# Design review of an antibody Fv against Alba

The target is the archaeal DNA/RNA-binding protein Alba.

Target sequence: MSAQPSSIYIGKKPLLNYVLAAMINFNSGVDTVILKARGNMIGKAVDVARMVIERMLNTVKIEDIKIDSEFIEQEGGGKRRVSTIEITLKHELA

Starting Fv, numbered sequentially along each chain: VH: QVQLQESGPGLVKPSETLSLTCTVSGGSLSNALWSWVRQPPGKGLEWIGYINYKGRTNYNPSLKSRLTISVDMSKSQFSLTLSSATAADTAVYYCARFDLSGPVIFFDYWGQGTLVTVSS VL: DIVMTQSPLSLPVTPGEPASISCRSSQSLLSPFGLNLLAWYLQKPGQSPQLLIYLVSNRFSGVPDRFSGSGSGTDFTLKISRVEAEDVGVYYCMQALDLPYTFGQGTRLEIK

Every structure and binding effect described here is computed, not measured.

1. Heavy-chain L33H, in CDR-H1, ranks far lower than the starting design. The leucine only grazes target S28, and the histidine variant cannot be placed reliably on the target. So slight a contact does not explain the loss, though leucine may help support the antibody's own loops.

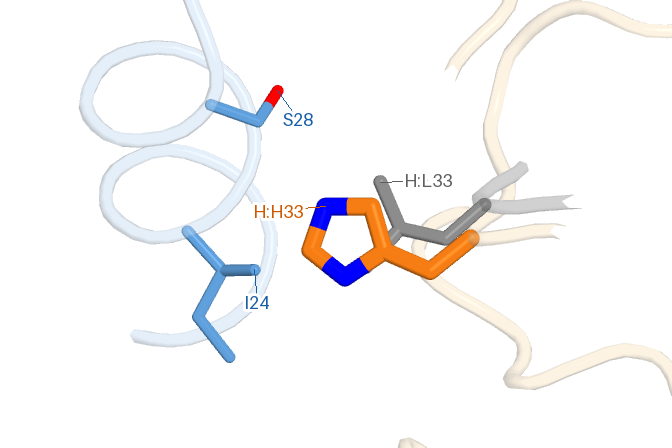
Heavy-chain L33H, with the old side chain in gray, the new one in orange, and target I24 and S28 in blue. Dashes in these pictures mark polar contacts in a single prediction; the text goes by what most predictions agree on, which may be fewer bonds.

2. Heavy-chain L100G, in CDR-H3, is predicted to destabilize the complex. The leucine rests against I24 and N25 on a target helix, and its backbone hydrogen-bonds to N25. The glycine variant has no dependable modelled position, but removing the side chain probably costs nonpolar packing and loosens the loop. The starting design remains the incumbent.

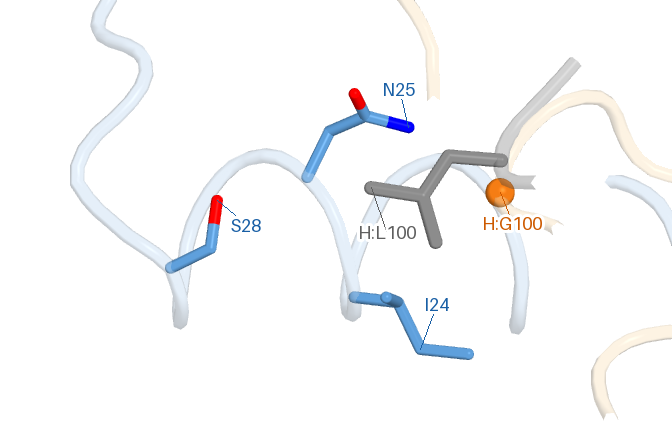
Heavy-chain L100G with target I24, N25 and S28.

3. Heavy-chain K54I, in CDR-H2, ranks far higher and becomes the incumbent. The lysine forms a salt bridge with target D31, whereas isoleucine lies against V30 in a target loop. Heavy-chain R56 also loses its hydrogen bond and packing with target G29. Covering a nonpolar side chain is apparently worth more here than these interactions, perhaps because water competes for an exposed salt bridge.

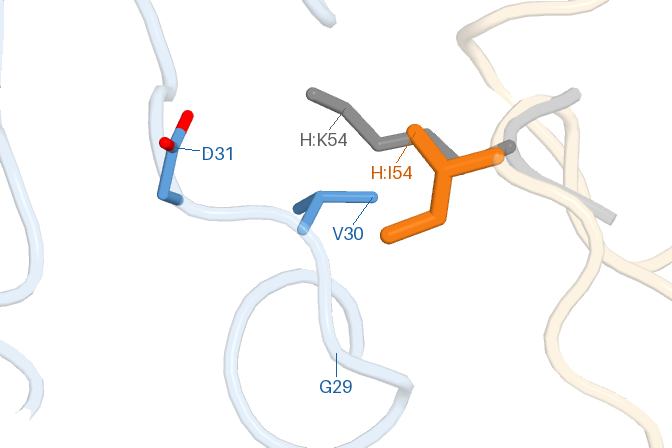
Heavy-chain K54I with target G29, V30 and D31.

4. With light-chain F33Y, in CDR-L1, predicted binding is essentially unchanged. Phenylalanine contacts target L20, M23 and R55, while tyrosine keeps L20 and M23 but loses R55. Ring contact with that arginine seems dispensable, and the added hydroxyl brings no evident benefit. The incumbent keeps phenylalanine.

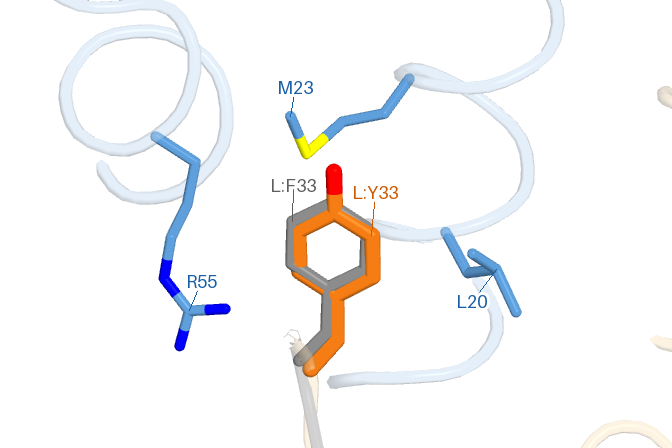
Light-chain F33Y with target L20, M23 and R55.

5. Heavy-chain I54R sharply reduces predicted binding. Arginine restores the salt bridge to target D31 but gives up the packing against V30. Together with the original lysine, this suggests that pairing with the aspartate is a poor exchange for nonpolar contact, and isoleucine stays.

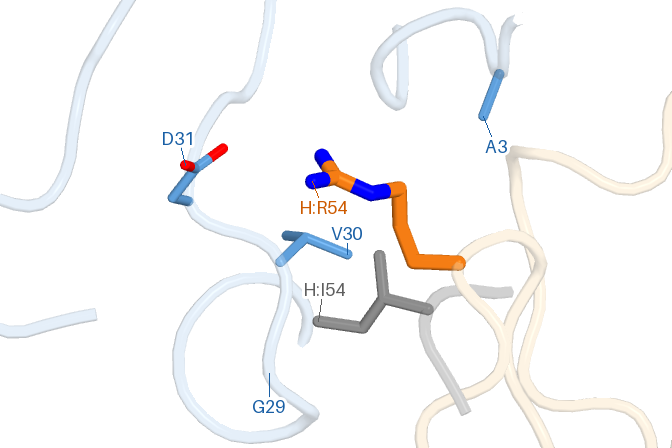
Heavy-chain I54R with target A3, G29, V30 and D31.

6. Heavy-chain S28A, in CDR-H1, ranks about level with the incumbent and is not kept. Neither serine nor alanine makes a lasting contact with the target, which fits the indifference to losing the hydroxyl.

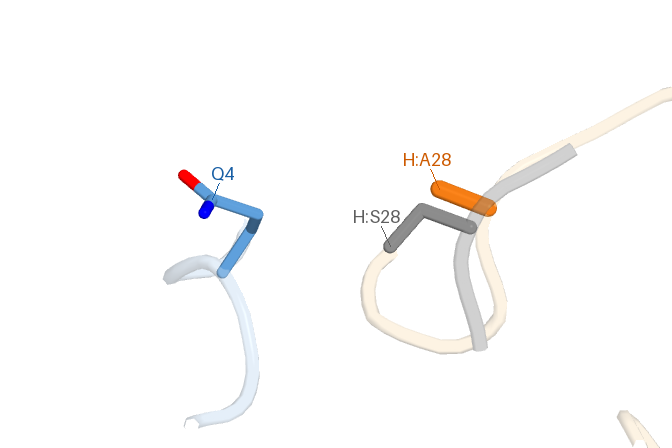
Heavy-chain S28A with target Q4.

7. Heavy-chain S30G, also in CDR-H1, leaves predicted affinity about the same and is not carried forward. The serine's hydrogen bond to the backbone of target Q4 disappears, but the bond from its own backbone to target S6 survives. Heavy-chain Y53 gains contact with target Q4. Either that compensates, or the serine's side chain contributes little.

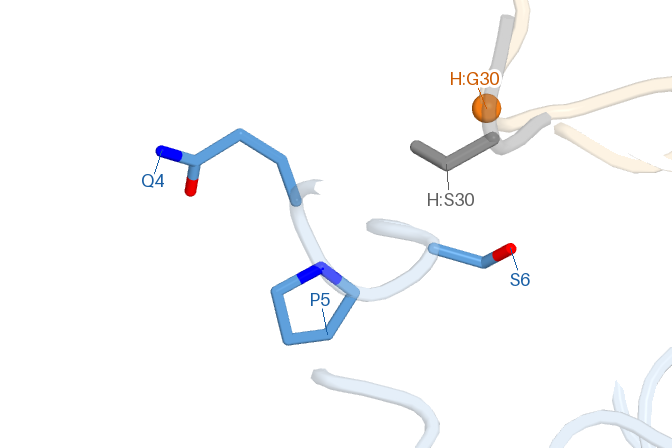
Heavy-chain S30G with target Q4, P5 and S6.

8. Heavy-chain Y53I, in CDR-H2, is predicted to destabilize the complex severely. Tyrosine spans target A3 and V30, whereas isoleucine reaches only A3. The backbone hydrogen bond from heavy-chain S30 to target S6 is also lost, although heavy-chain N31 gains contact with that serine. The broad ring probably bridges the target's N-terminal segment and its V30 loop in a way the shorter side chain cannot. Tyrosine is retained.

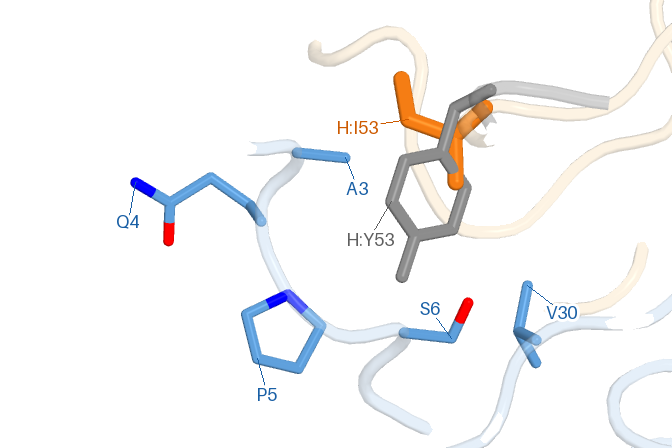
Heavy-chain Y53I with target A3, Q4, P5, S6 and V30.

9. Predicted affinity is lower with heavy-chain I54T, so the incumbent stands. Threonine loses the packing against target V30 and only brushes G29, and a new contact between heavy-chain I105 and target I24 does not make up for it. Threonine branches like isoleucine but is smaller and more polar, so branching alone appears insufficient.

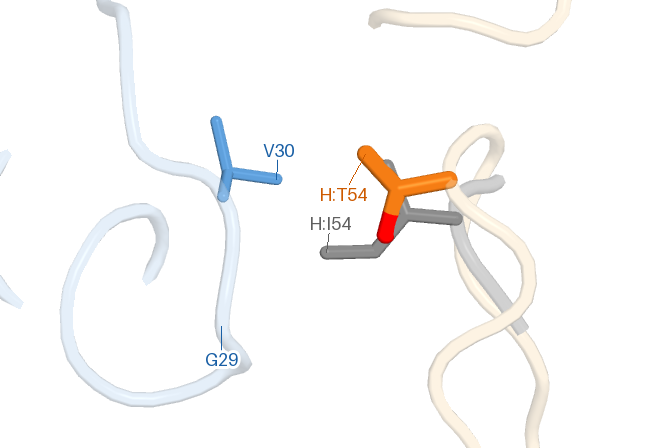
Heavy-chain I54T with target G29 and V30.

10. Heavy-chain I54H ranks far lower and is discarded. Isoleucine sits against target V30, but the histidine complex is too uncertain for its contacts to be read. A flat, polar ring is plausibly a poor substitute for an aliphatic side chain beside that valine.

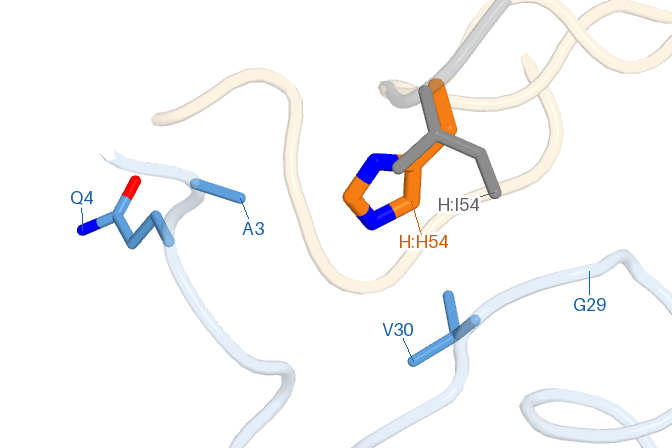
Heavy-chain I54H with target A3, Q4, G29 and V30.

11. Light-chain Y54K, a framework change, reduces predicted binding and is not kept. Tyrosine lightly touches target K13 and N17, while lysine puts a positive charge close to that of K13. Contacts also disappear between heavy-chain P103 and target N17, and between light-chain L35 and target L20. Charge repulsion is a likely cause and may unsettle the neighbouring packing.

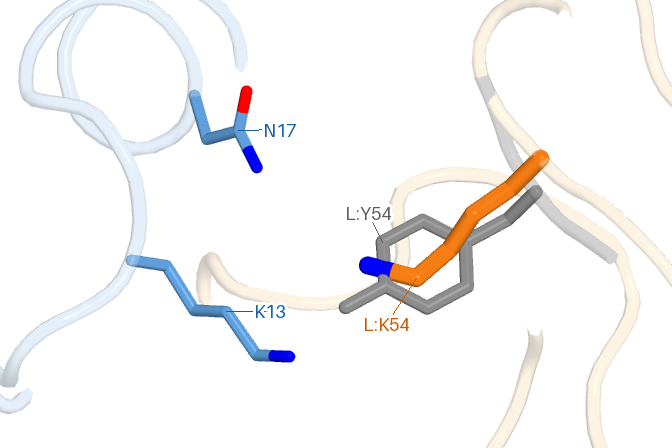
Light-chain Y54K with target K13 and N17.

12. Heavy-chain I105V, in CDR-H3, is predicted to stabilize the complex, making heavy-chain K54I + I105V the incumbent. Isoleucine contacts target N17, L20 and A21, while valine contacts L20, A21 and I24, a more uniformly nonpolar patch. The smaller residue may sit more easily against the helix. Isoleucine also reaches target I24 in the starting design, however, so that contact alone is an incomplete explanation.

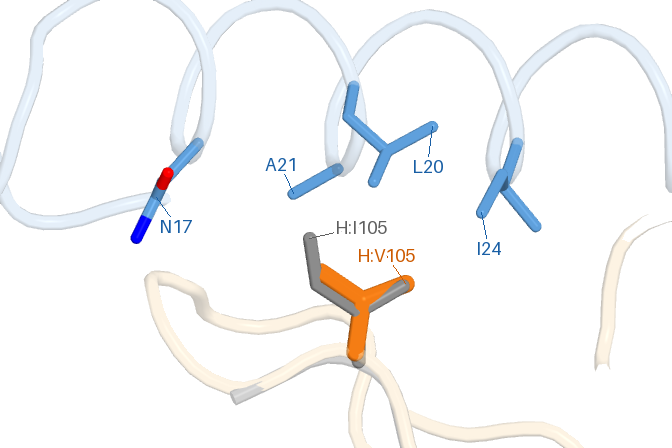
Heavy-chain I105V with target N17, L20, A21 and I24.

13. Predicted affinity is far lower with light-chain L37F, in CDR-L1, and leucine stays. Both side chains touch target L20, so the contacts do not explain the result. The larger, more rigid ring may crowd a space that leucine already fills.

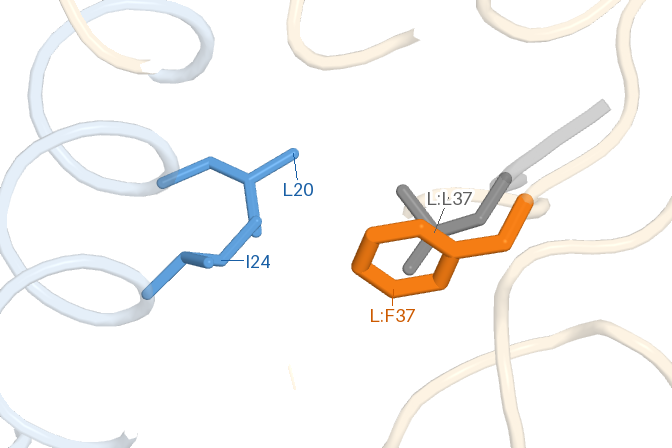
Light-chain L37F with target L20 and I24.

14. Light-chain F33N ranks about the same as the incumbent and is not adopted. Phenylalanine lies against target L20, M23 and R55. Asparagine keeps L20, loses M23, hydrogen-bonds to the backbone of target L16, and bonds to R55 through both its side chain and its backbone. These polar interactions appear to balance the lost aromatic packing.

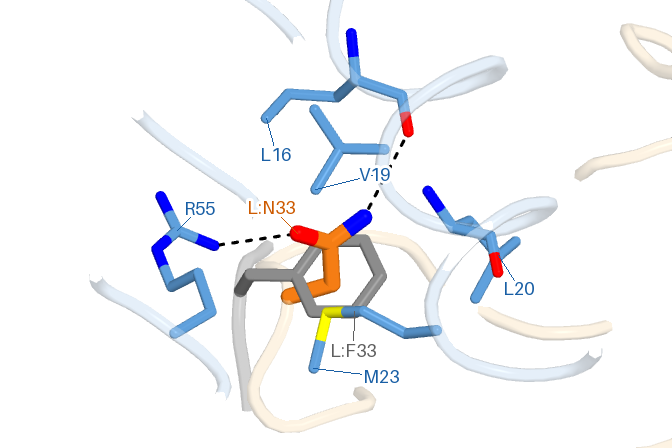
Light-chain F33N with target L16, V19, L20, M23 and R55.

15. Heavy-chain I54R, now on the incumbent carrying heavy-chain V105, again ranks far lower and is dropped. Isoleucine nestles against target G29 and V30, while arginine only skims V30 and D31, this time without a salt bridge. Arginine thus fares badly with or without the charge pair, which points to lost packing as the shared cause.

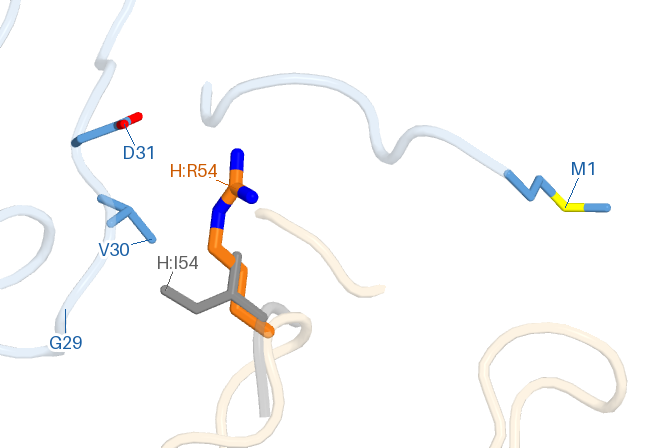
Heavy-chain I54R with target M1, G29, V30 and D31.

16. Heavy-chain P103G, in CDR-H3, improves predicted binding and joins the incumbent. Proline rests against target K13, N17 and Y18, whereas glycine makes a backbone hydrogen bond to N17. Heavy-chain S101 gains packing and a backbone-to-backbone hydrogen bond with Y9 on a target strand. Heavy-chain S30 gains a bond to the backbone of target P5, while heavy-chain L100 loses its backbone bond to target N25. Removing the proline ring probably frees the loop to settle against the strand.

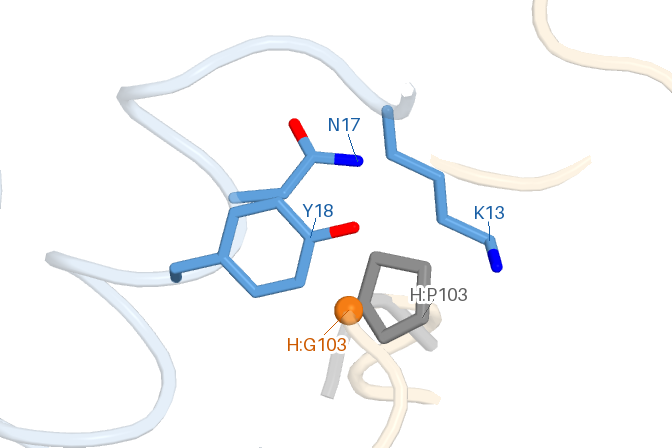
Heavy-chain P103G with target K13, N17 and Y18.

17. Heavy-chain I54E is predicted to destabilize the complex strongly, leaving the incumbent in place. Glutamate still touches target V30 but loses isoleucine's contact with G29. Merely reaching the valine is therefore not enough. A carboxylate is probably costly against this nonpolar surface, especially with the acidic target D31 nearby.

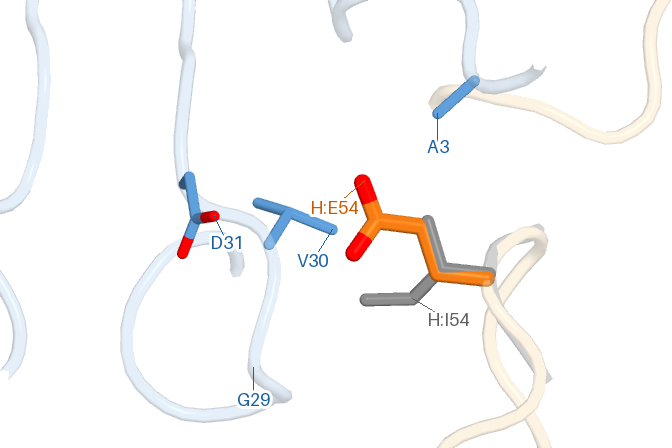
Heavy-chain I54E with target A3, G29, V30 and D31.

18. Heavy-chain N31Y, in CDR-H1, leaves predicted binding about unchanged and is not kept. Asparagine hydrogen-bonds to the backbone of target S7. Tyrosine instead lies against target S7 and Y9 and hydrogen-bonds to Y9, while heavy-chain S101 loses its packing with that same residue. The gains and losses seem to cancel.

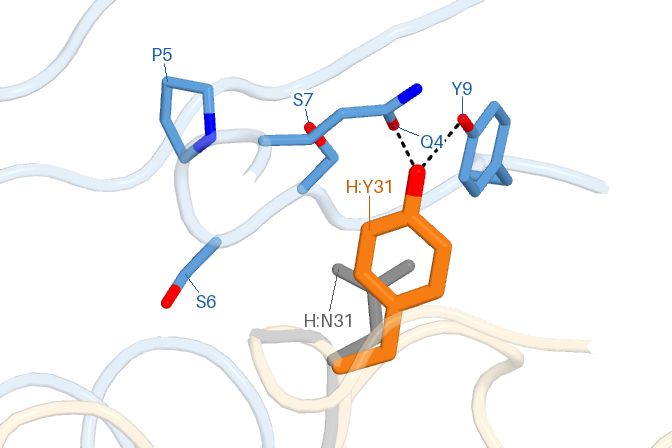
Heavy-chain N31Y with target Q4, P5, S6, S7 and Y9.

The best design overall carries heavy-chain K54I + P103G + I105V and the original light chain. It ranks far higher than the starting design, and its interface is predicted with confidence.

Final sequence: VH: QVQLQESGPGLVKPSETLSLTCTVSGGSLSNALWSWVRQPPGKGLEWIGYINYIGRTNYNPSLKSRLTISVDMSKSQFSLTLSSATAADTAVYYCARFDLSGGVVFFDYWGQGTLVTVSS VL: DIVMTQSPLSLPVTPGEPASISCRSSQSLLSPFGLNLLAWYLQKPGQSPQLLIYLVSNRFSGVPDRFSGSGSGTDFTLKISRVEAEDVGVYYCMQALDLPYTFGQGTRLEIK

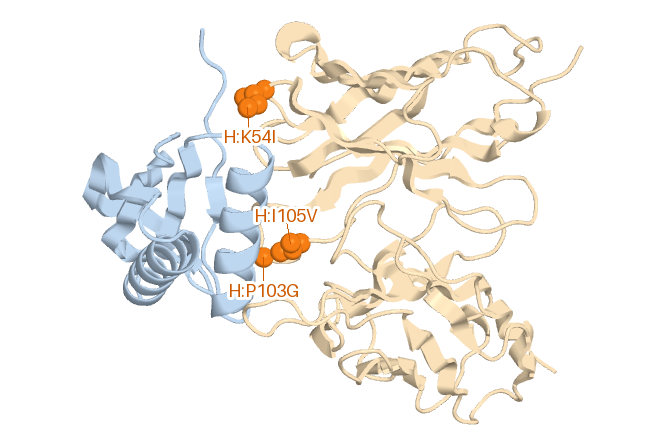
The whole final complex, with the target in pale blue, the binder in pale orange, and side chains that differ from the start as orange spheres.

At target G29 and V30, the predictions favor nonpolar packing from CDR-H2. Isoleucine at heavy-chain 54 outranks every charged or polar residue tried, including those that pair with target D31. Beside it, tyrosine at heavy-chain 53 spans target A3 and V30 and is much preferred to isoleucine.

Along the target helix from L16 to N25, they favor aliphatic side chains of moderate size: leucine at heavy-chain 100, valine at heavy-chain 105 and leucine at light-chain 37. Glycine is preferred to proline at heavy-chain 103, where the surrounding CDR-H3 backbone hydrogen-bonds to target Y9, K13 and N17. Light-chain 33 accepts either an aromatic ring or asparagine, and heavy-chain 28, 30 and 31 tolerate the changes tried without benefit.

The predictions argue against stripping the side chain from heavy-chain 100, enlarging light-chain 37 to phenylalanine, or placing a positive charge at light-chain 54 beside target K13. They also favor keeping leucine over histidine at heavy-chain 33, despite how little it touches the target.